# Designing a minibinder against a Lactobacillus ATPase

The target is the ATPase AAA-type core domain-containing protein from Lactobacillus.

Target sequence: MSKKDTVIFELSRGMQQIIAICCALISKPKFLVLDEPTLGLDIEAVETVERILKTLASEGVAILLTTHELAFAQRIADQILLIKKGRLIYSGSKADCLDKFNQEKFITVQFSQALSNNQRAVLESIAKIISINNTTYQLVLSNRKNLSHLLKFLTQFKLMDLKTKNKGLNEVVDFYMKGKNEDGSIKSGISA

Starting binder sequence: MLFFFPNSKYSKIIAAIAKKVKDEFSEEDDDELFNELVKQFPEYLEKHEDSIEYLVLVILRKKQ

Structure prediction before any mutation:
Amino acid sequence: MSKKDTVIFELSRGMQQIIAICCALISKPKFLVLDEPTLGLDIEAVETVERILKTLASEGVAILLTTHELAFAQRIADQILLIKKGRLIYSGSKADCLDKFNQEKFITVQFSQALSNNQRAVLESIAKIISINNTTYQLVLSNRKNLSHLLKFLTQFKLMDLKTKNKGLNEVVDFYMKGKNEDGSIKSGISA
Amino acid sequence: MLFFFPNSKYSKIIAAIAKKVKDEFSEEDDDELFNELVKQFPEYLEKHEDSIEYLVLVILRKKQ
């Protein structure tokens, strides 16, 4: 039996949440405080809540919310506060936080053909090769300024695929959880 | 105007902080109240020293 067959007073958790937010908007609030606004919602309801909140912010409404849903936080946040065991470990813009964790650029390149030894040596002068699987190379740029040099080098080849991987809030939080610093400091020397 | 939707065990903490800030800054406009709430939230959590594994406070605020 699906929720579509439910009588109206048994509305889904997601629809109840969306209605509550919409009702609060009638008063045209200047700011809004939400506690776990996506807790227990399915993916479609989360997306709807997200769109509503982004629209409100674009209209000048200030929003403070709590969440454990890191993907949601990453998609909507302008600023974040990370709190671990009651201690503030980061406060500032989301963009600055992620930028500090993404000083190294992770790049995967799939070439149409394997590189010659000479071509590989040139690539190694630009970026660190982490692994090679057939014609797929996983690279690290330790200096973001070298990205243009890498792209210029890559224009000489037929590429099948080019992907970058950026660390998100999941990776940031995992870093703090695995770091085991008792005072909450950043283990790798990156600080807010 | 302060609105919130309590959905978790933190709702009482959020309400307490909001009440504290509103009582202490009763003559300020909504923008100043919001800024003060954001400022005091972490301090209040530290005083309540508990088993919170982690929590993300998200601020969504666009100028214009």
């Amino acid at each position: 039996m699906s929720k579509k067959d439910t009588v109206i007073f048994e509305l889904s958790r997601g629809m109840q949440q969306i209605i509550a937010i919409c009702c609060a908007l009638i008063s045209k609030p200047k700011f809004l405080v939400l506690d776990e606004p996506t807790l227990g919602l399915d993916i479609e309801a989360v997306e709807t809540v997200e769109r509503i909140l982004k629209t409100l912010a674009s209209e000048g409404v200030a929003i403070l919310l709590t969440t454990h849903e890191l993907a949601f936080a990453q998609r909507i946040a302008d600023q974040i506060l990370l709190i671990k065991k009651g201690r503030l470990i980061y406060s500032g813009s989301k963009a600055d936080c992620l930028d500090k964790f993404n000083q190294e650029k992770f790049i995967t390149v799939q070439f149409s053909q394997a590189l010659s030894n000479n071509q590989r040596a040139v690539l190694e002068s630009i970026a660190k090769i982490i692994s090679i699987n057939n014609t797929t190379y996983q690279l690290v740029l330790s200096n973001r300024k070298n990205l243009s040099h890498l792209l210029k080098f890559l224009t000489q080849f037929k590429l099948m695929d080019l992907k970058t991987k950026n660390k998100g809030l999941n990776e940031v939080v995992d870093f703090y959880m695995k770091g085991k610093n008792e005072d909450g400091s950043i283990k790798s020397g990156i600080s807010a | 105007m302060l609105f919130f939707f309590p959905n978790s065990k933190y709702s009482k903490i959020i309400a307490a902080i909001a009440k504290k800030v509103k009582d202490e800054f009763s003559e300020e406009d909504d923008d100043e109240l919001f800024n003060e709430l954001v400022k005091q939230f972490p301090e209040y959590l530290e005083k309540h020293e508990d088993s919170i594994e982690y929590l993300v406070l998200v601020i969504l605020r666009k100028k214009q």

All structures and outcomes here are computed predictions, and none was measured.

## Variant 1

Binder Ile59 lies in a strand, hydrogen-bonding through its backbone to target Asp78 and Gln79 and packing against Gln79 and Leu81. What happens on changing isoleucine 59 to valine?

Prediction: Affinity increases, and this variant becomes the parent for further substitutions. Valine keeps the backbone bonds and the Gln79 contact but loses Leu81. A smaller strand-friendly residue seems sufficient, though the contacts do not explain the gain.

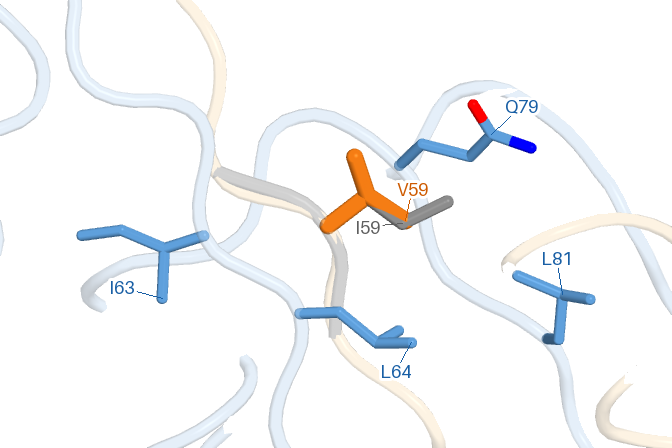
Isoleucine 59 to valine near target Gln79 and Leu81, with the old side chain gray, the new one orange and target residues blue. Dashes in these pictures mark polar contacts in a single prediction; the description keeps to bonds found in a majority of the models.

## Variant 2

Binder Phe41 touches target Leu64 and Thr66, while binder Leu60 sits among target Leu53, Ala57, Ile63 and Ile76. What if we change phenylalanine 41 to tyrosine and leucine 60 to lysine?

Prediction: Affinity decreases sharply, so the parent stays. No reliable complex emerges. Burying lysine's charge in a nonpolar pocket is a plausible cause, but tyrosine may contribute.

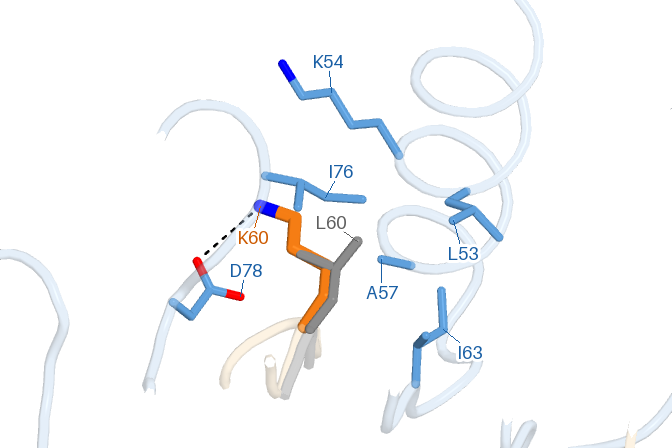
Leucine 60 to lysine, with target Leu53, Ala57, Ile63 and Ile76.

## Variant 3

Binder Leu2 contacts target Phe31 and Val33, and binder Phe5 rests on target Ala20, Ile21, Ala24 and Leu34. How do leucine 2 to proline and phenylalanine 5 to valine fare together?

Prediction: Affinity increases, and both are kept. Pro2 only grazes the target. Val5 retains the packing except on Ala24 and adds a backbone bond to target Val33. Valine may favor strand-like pairing here, although neither substitution is tested alone.

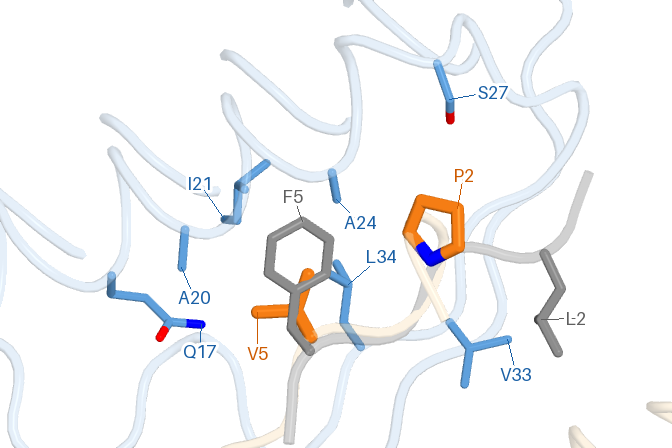
Leucine 2 to proline and phenylalanine 5 to valine, with target Ala20, Ile21, Val33 and Leu34.

## Variant 4

Binder Glu49 touches target Lys85, and binder Val58 nestles against target Leu65, Ala73, Ile76 and Ala77. What follows from glutamate 49 to aspartate with valine 58 to lysine?

Prediction: There is a large decrease in affinity, and the pair is dropped. The binder's placement becomes uncertain. Aspartate preserves the original charge, so the likelier cause is lysine entering a hydrophobic site.

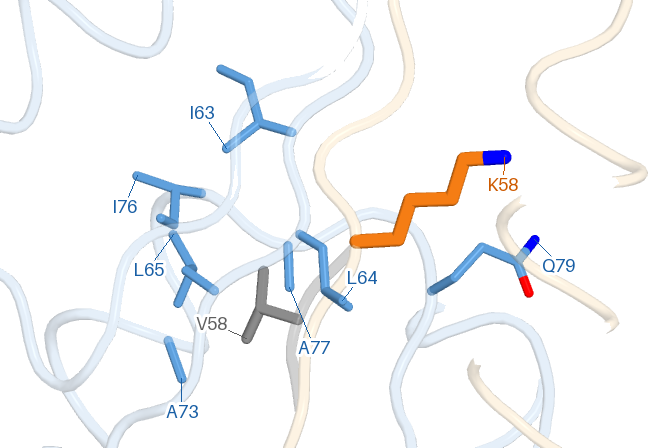
Valine 58 to lysine, with target Leu65, Ala73, Ile76 and Ala77.

## Variant 5

Binder Pro6 makes only glancing contact with target Asp35. What does proline 6 to leucine do?

Prediction: Affinity decreases, leaving the parent in place. Leu6 takes over Val5's site on target Ala20, Ile21 and Leu34, and binder Phe4 replaces Phe3 in bonding to target Val33. The segment appears to slip by one residue, suggesting that proline helps set its alignment.

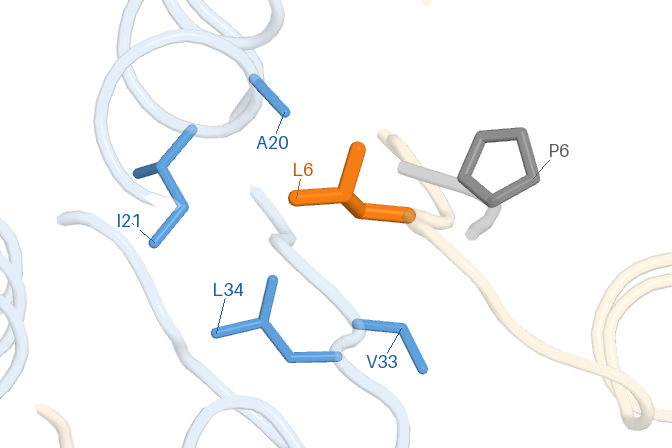
Proline 6 to leucine near target Ala20, Ile21 and Leu34, with the old binder laid onto the new pose.

## Variant 6

Binder Val56 forms a backbone bond with target Thr67 and leans on target Leu82. How does valine 56 to isoleucine compare?

Prediction: Affinity increases, making this the new parent. Isoleucine keeps those contacts and also packs against target Thr67 and Leu70. Its extra carbon probably fills spare room while preserving the branched shape that suits a strand.

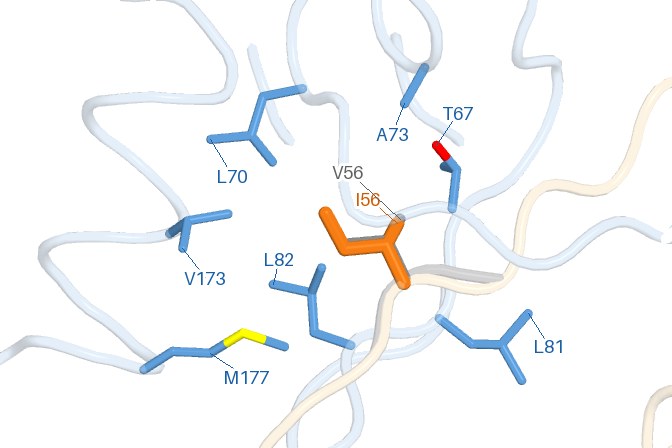
Valine 56 to isoleucine, with target Thr67, Leu70 and Leu82.

## Variant 7

From the binder's second helix, Phe41 reaches target Leu64 and Thr66. What is the effect of phenylalanine 41 to glutamate?

Prediction: Affinity decreases steeply, and phenylalanine stays. Glu41 finds no lasting target contact, and binder Phe3 and Val5 lose some packing too. A charged side chain probably cannot replace the ring over this largely nonpolar surface.

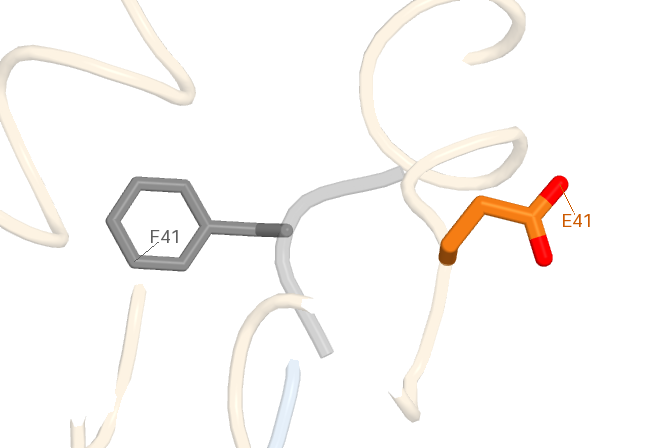
Phenylalanine 41 to glutamate, with the old binder laid onto the new pose and no target residue near enough to draw.

## Variant 8

Binder Ser11 brushes target Asp35. Binder Tyr54 packs against target His68 and Met177, and its backbone bonds to His68. What comes of serine 11 to alanine with tyrosine 54 to aspartate?

Prediction: Affinity increases, and both carry forward. Ala11 still hardly meets the target. Asp54 keeps the His68 bond and Met177 contact, touches target Lys84 and hydrogen-bonds to the backbone of target Lys85. A negative charge may suit these lysines, while alanine may steady the binder's first helix, so the credit cannot be assigned.

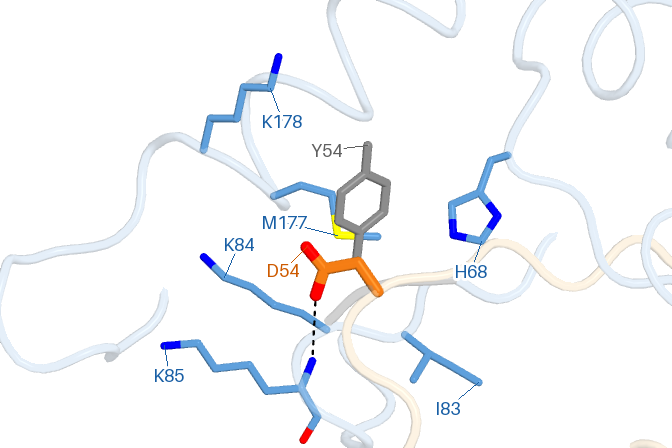
Tyrosine 54 to aspartate, with target His68, Lys84, Lys85 and Met177.

## Variant 9

Binder Phe4 covers target Val33 and Asp35, and binder Leu60 occupies the pocket of target Leu53, Ala57, Ile63 and Ile76. What about phenylalanine 4 to alanine with leucine 60 to isoleucine?

Prediction: A large decrease in affinity rules out this pair. Ala4 moves to target Ala24 and Pro29, binder Phe3 loses its hold on target Val33, and Ile60 no longer reaches target Ala57. The shifted N-terminal segment, a poorer pocket fit or both could be responsible.

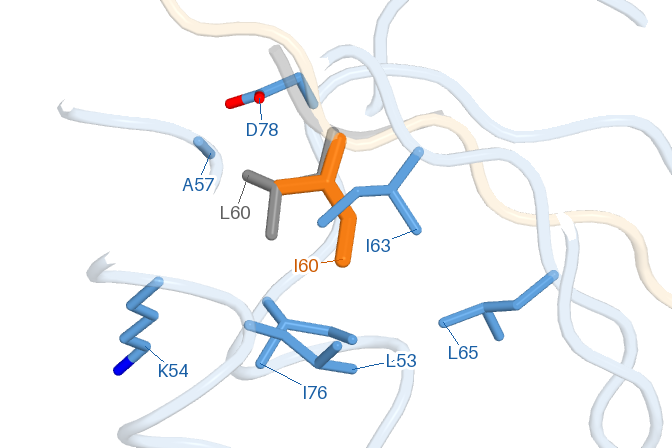
Leucine 60 to isoleucine, with target Leu53, Ala57, Ile63 and Ile76.

## Variant 10

Binder Phe34, in the second helix, spans target Phe31, Ala62, Ile63 and Leu64. How does the design respond to phenylalanine 34 to leucine?

Prediction: Affinity decreases greatly, so the parent stands. Leucine reaches only target Phe31 and Ala62, and binder Phe3 and Val5 also lose packing. Hydrophobicity alone seems insufficient, as this patch probably needs the ring's breadth.

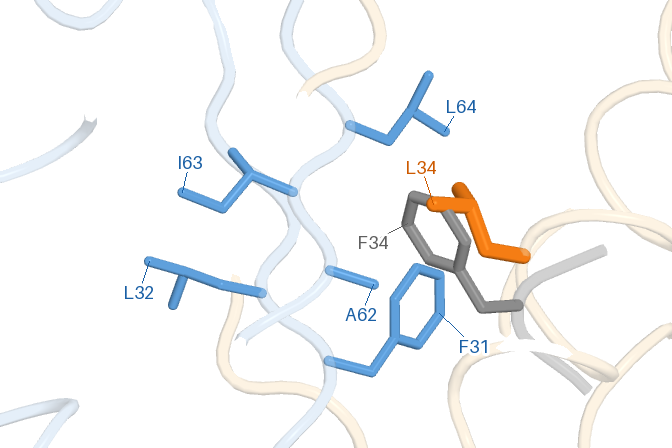
Phenylalanine 34 to leucine, with target Phe31, Ala62, Ile63 and Leu64.

## Variant 11

Binder Pro6 lightly touches target Asp35, and binder Leu45 rests against target Ile83. What results from proline 6 to methionine with leucine 45 to phenylalanine?

Prediction: Affinity decreases markedly, and neither is kept. The complex cannot be modelled with confidence. Losing proline may unsettle the loop, as in variant 5, and the larger ring may crowd target Ile83.

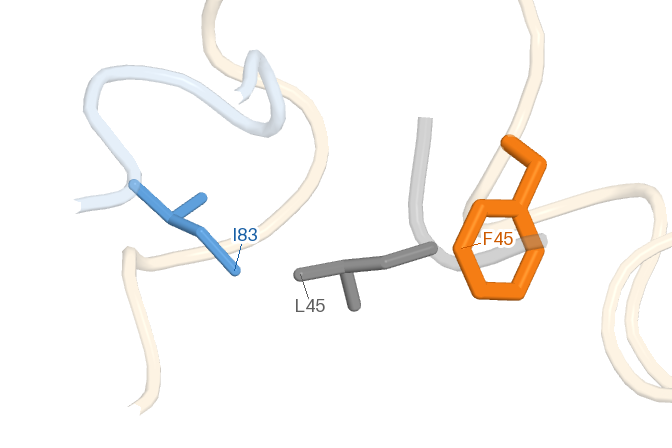
Leucine 45 to phenylalanine beside target Ile83, with the variant laid onto the earlier design's pose.

## Variant 12

Binder Lys19 sits in the first helix without any persistent target contact. What happens with lysine 19 to glutamate?

Prediction: The decrease in affinity is large, and lysine remains. Glu19 also stays clear of the target, yet binder Phe3 loses its packing on target Phe31 and Val33. Direct contacts do not explain this; the charge reversal may disturb the binder's own fold.

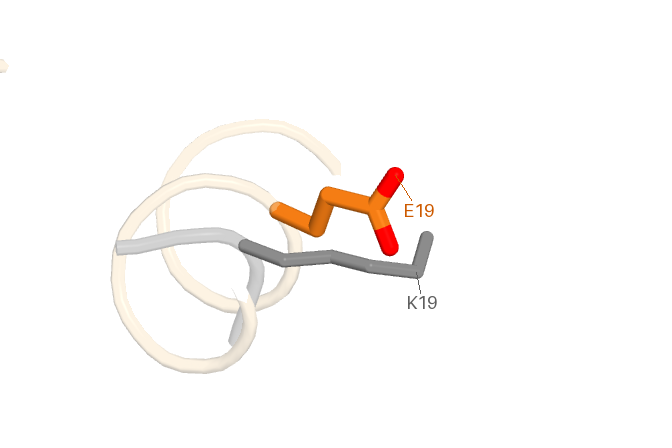
Lysine 19 to glutamate, with no target residue close enough to show.

## Variant 13

Binder Phe34 covers the patch from target Phe31 to Leu64, and binder Val58 fits among target Leu65, Ala73, Ile76 and Ala77. How do phenylalanine 34 to aspartate and valine 58 to methionine fare?

Prediction: Affinity decreases sharply, and the parent is retained. No dependable binding arrangement appears. Since even leucine does poorly at position 34, a short, charged residue could account for this, leaving methionine's share unknown.

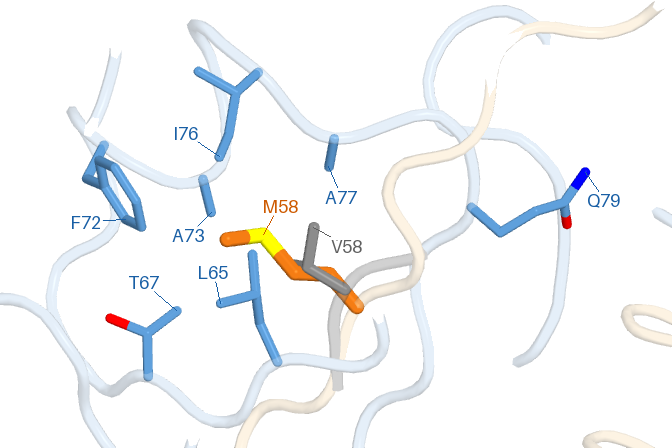
Valine 58 to methionine, with target Leu65, Ala73, Ile76 and Ala77.

## Variant 14

Binder Leu55 packs against target Thr66 and Ile83, while binder Phe34 contacts target Phe31, Ala62, Ile63 and Leu64. What if we combine phenylalanine 34 to alanine with leucine 55 to valine?

Prediction: The pair brings a steep decrease in affinity and is set aside. Val55 preserves leucine's contacts, whereas Ala34 touches only target Phe31. The missing ring is the likelier cause, consistent with variant 10.

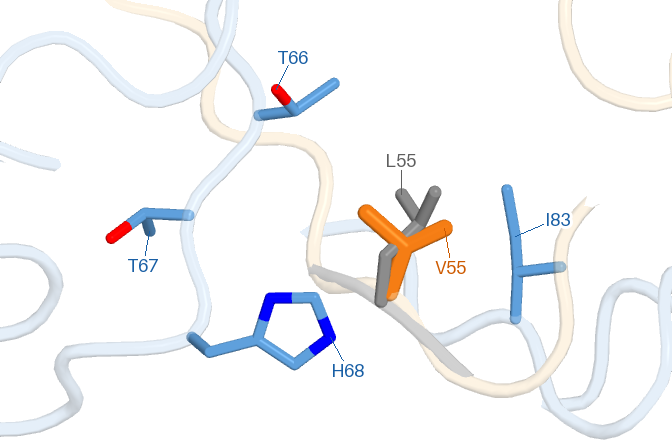
Leucine 55 to valine, with target Thr66 and Ile83.

## Variant 15

Binder Val58 pairs its backbone with target Leu65 and points toward target Ala73, Ile76 and Ala77. What does valine 58 to tyrosine do on its own?

Prediction: Affinity decreases greatly, so valine stays. Tyrosine adds contacts with target Thr67, Ile80 and Leu169 but loses Ile76, and binder Val5 slips off target Ala20 and Ile21. The ring probably overfills the site, showing that more contacts need not mean a better fit.

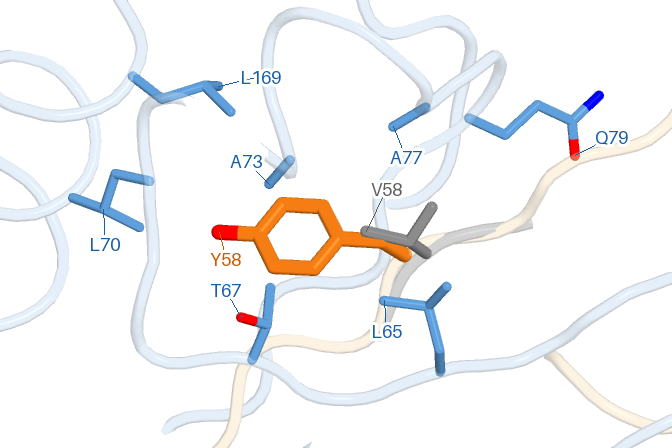
Valine 58 to tyrosine, with target Leu65, Thr67, Ala73, Ala77 and Leu169.

## Variant 16

Binder Phe3 packs against target Phe31 and Val33 and shares a backbone bond with Val33. What is the effect of phenylalanine 3 to histidine?

Prediction: Affinity shows a large decrease, and the parent is unchanged. His3 holds no stable target contact, and binder Val5 loses target Ala20 and Ile21. The smaller, more polar ring probably anchors this segment poorly.

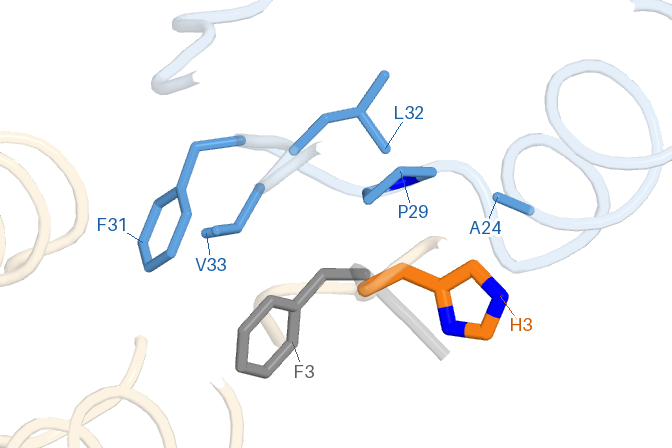
Phenylalanine 3 to histidine, with target Phe31 and Val33.

## What this target wants from a binder

The best design is variant 8, with a confidently modelled interface and predicted affinity far above the start. It carries leucine 2 to proline, phenylalanine 5 to valine, serine 11 to alanine, tyrosine 54 to aspartate, valine 56 to isoleucine and isoleucine 59 to valine.

Final binder sequence: MPFFVPNSKYAKIIAAIAKKVKDEFSEEDDDELFNELVKQFPEYLEKHEDSIEDLILVVLRKKQ

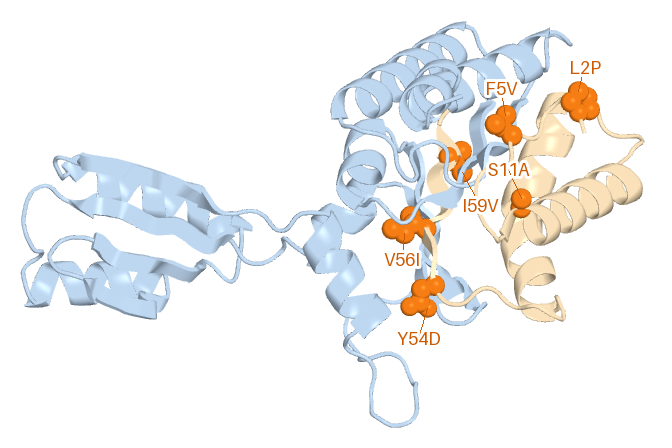
The final complex, with the target pale blue, the binder pale orange and side chains that differ from the start as orange spheres.

The predictions favor a binder strand, residues 54 to 60, that pairs with the target's strands on both sides. It works best with aliphatic side chains: isoleucine at 56, valine at 58 and 59, and leucine at 60. Aspartate fits at 54, beside the target's lysines.

Elsewhere in the binder, they favor phenylalanine at 3, 34 and 41 against the nonpolar surface around target Phe31, Val33 and Leu64. Valine at 5 suits target Ala20 and Ile21, and proline at 6 appears to keep that segment aligned.

The predictions argue against charges in hydrophobic sites, a bulky ring at 58, smaller side chains at 34 and charge reversal at 19, even though that binder position lies outside the interface.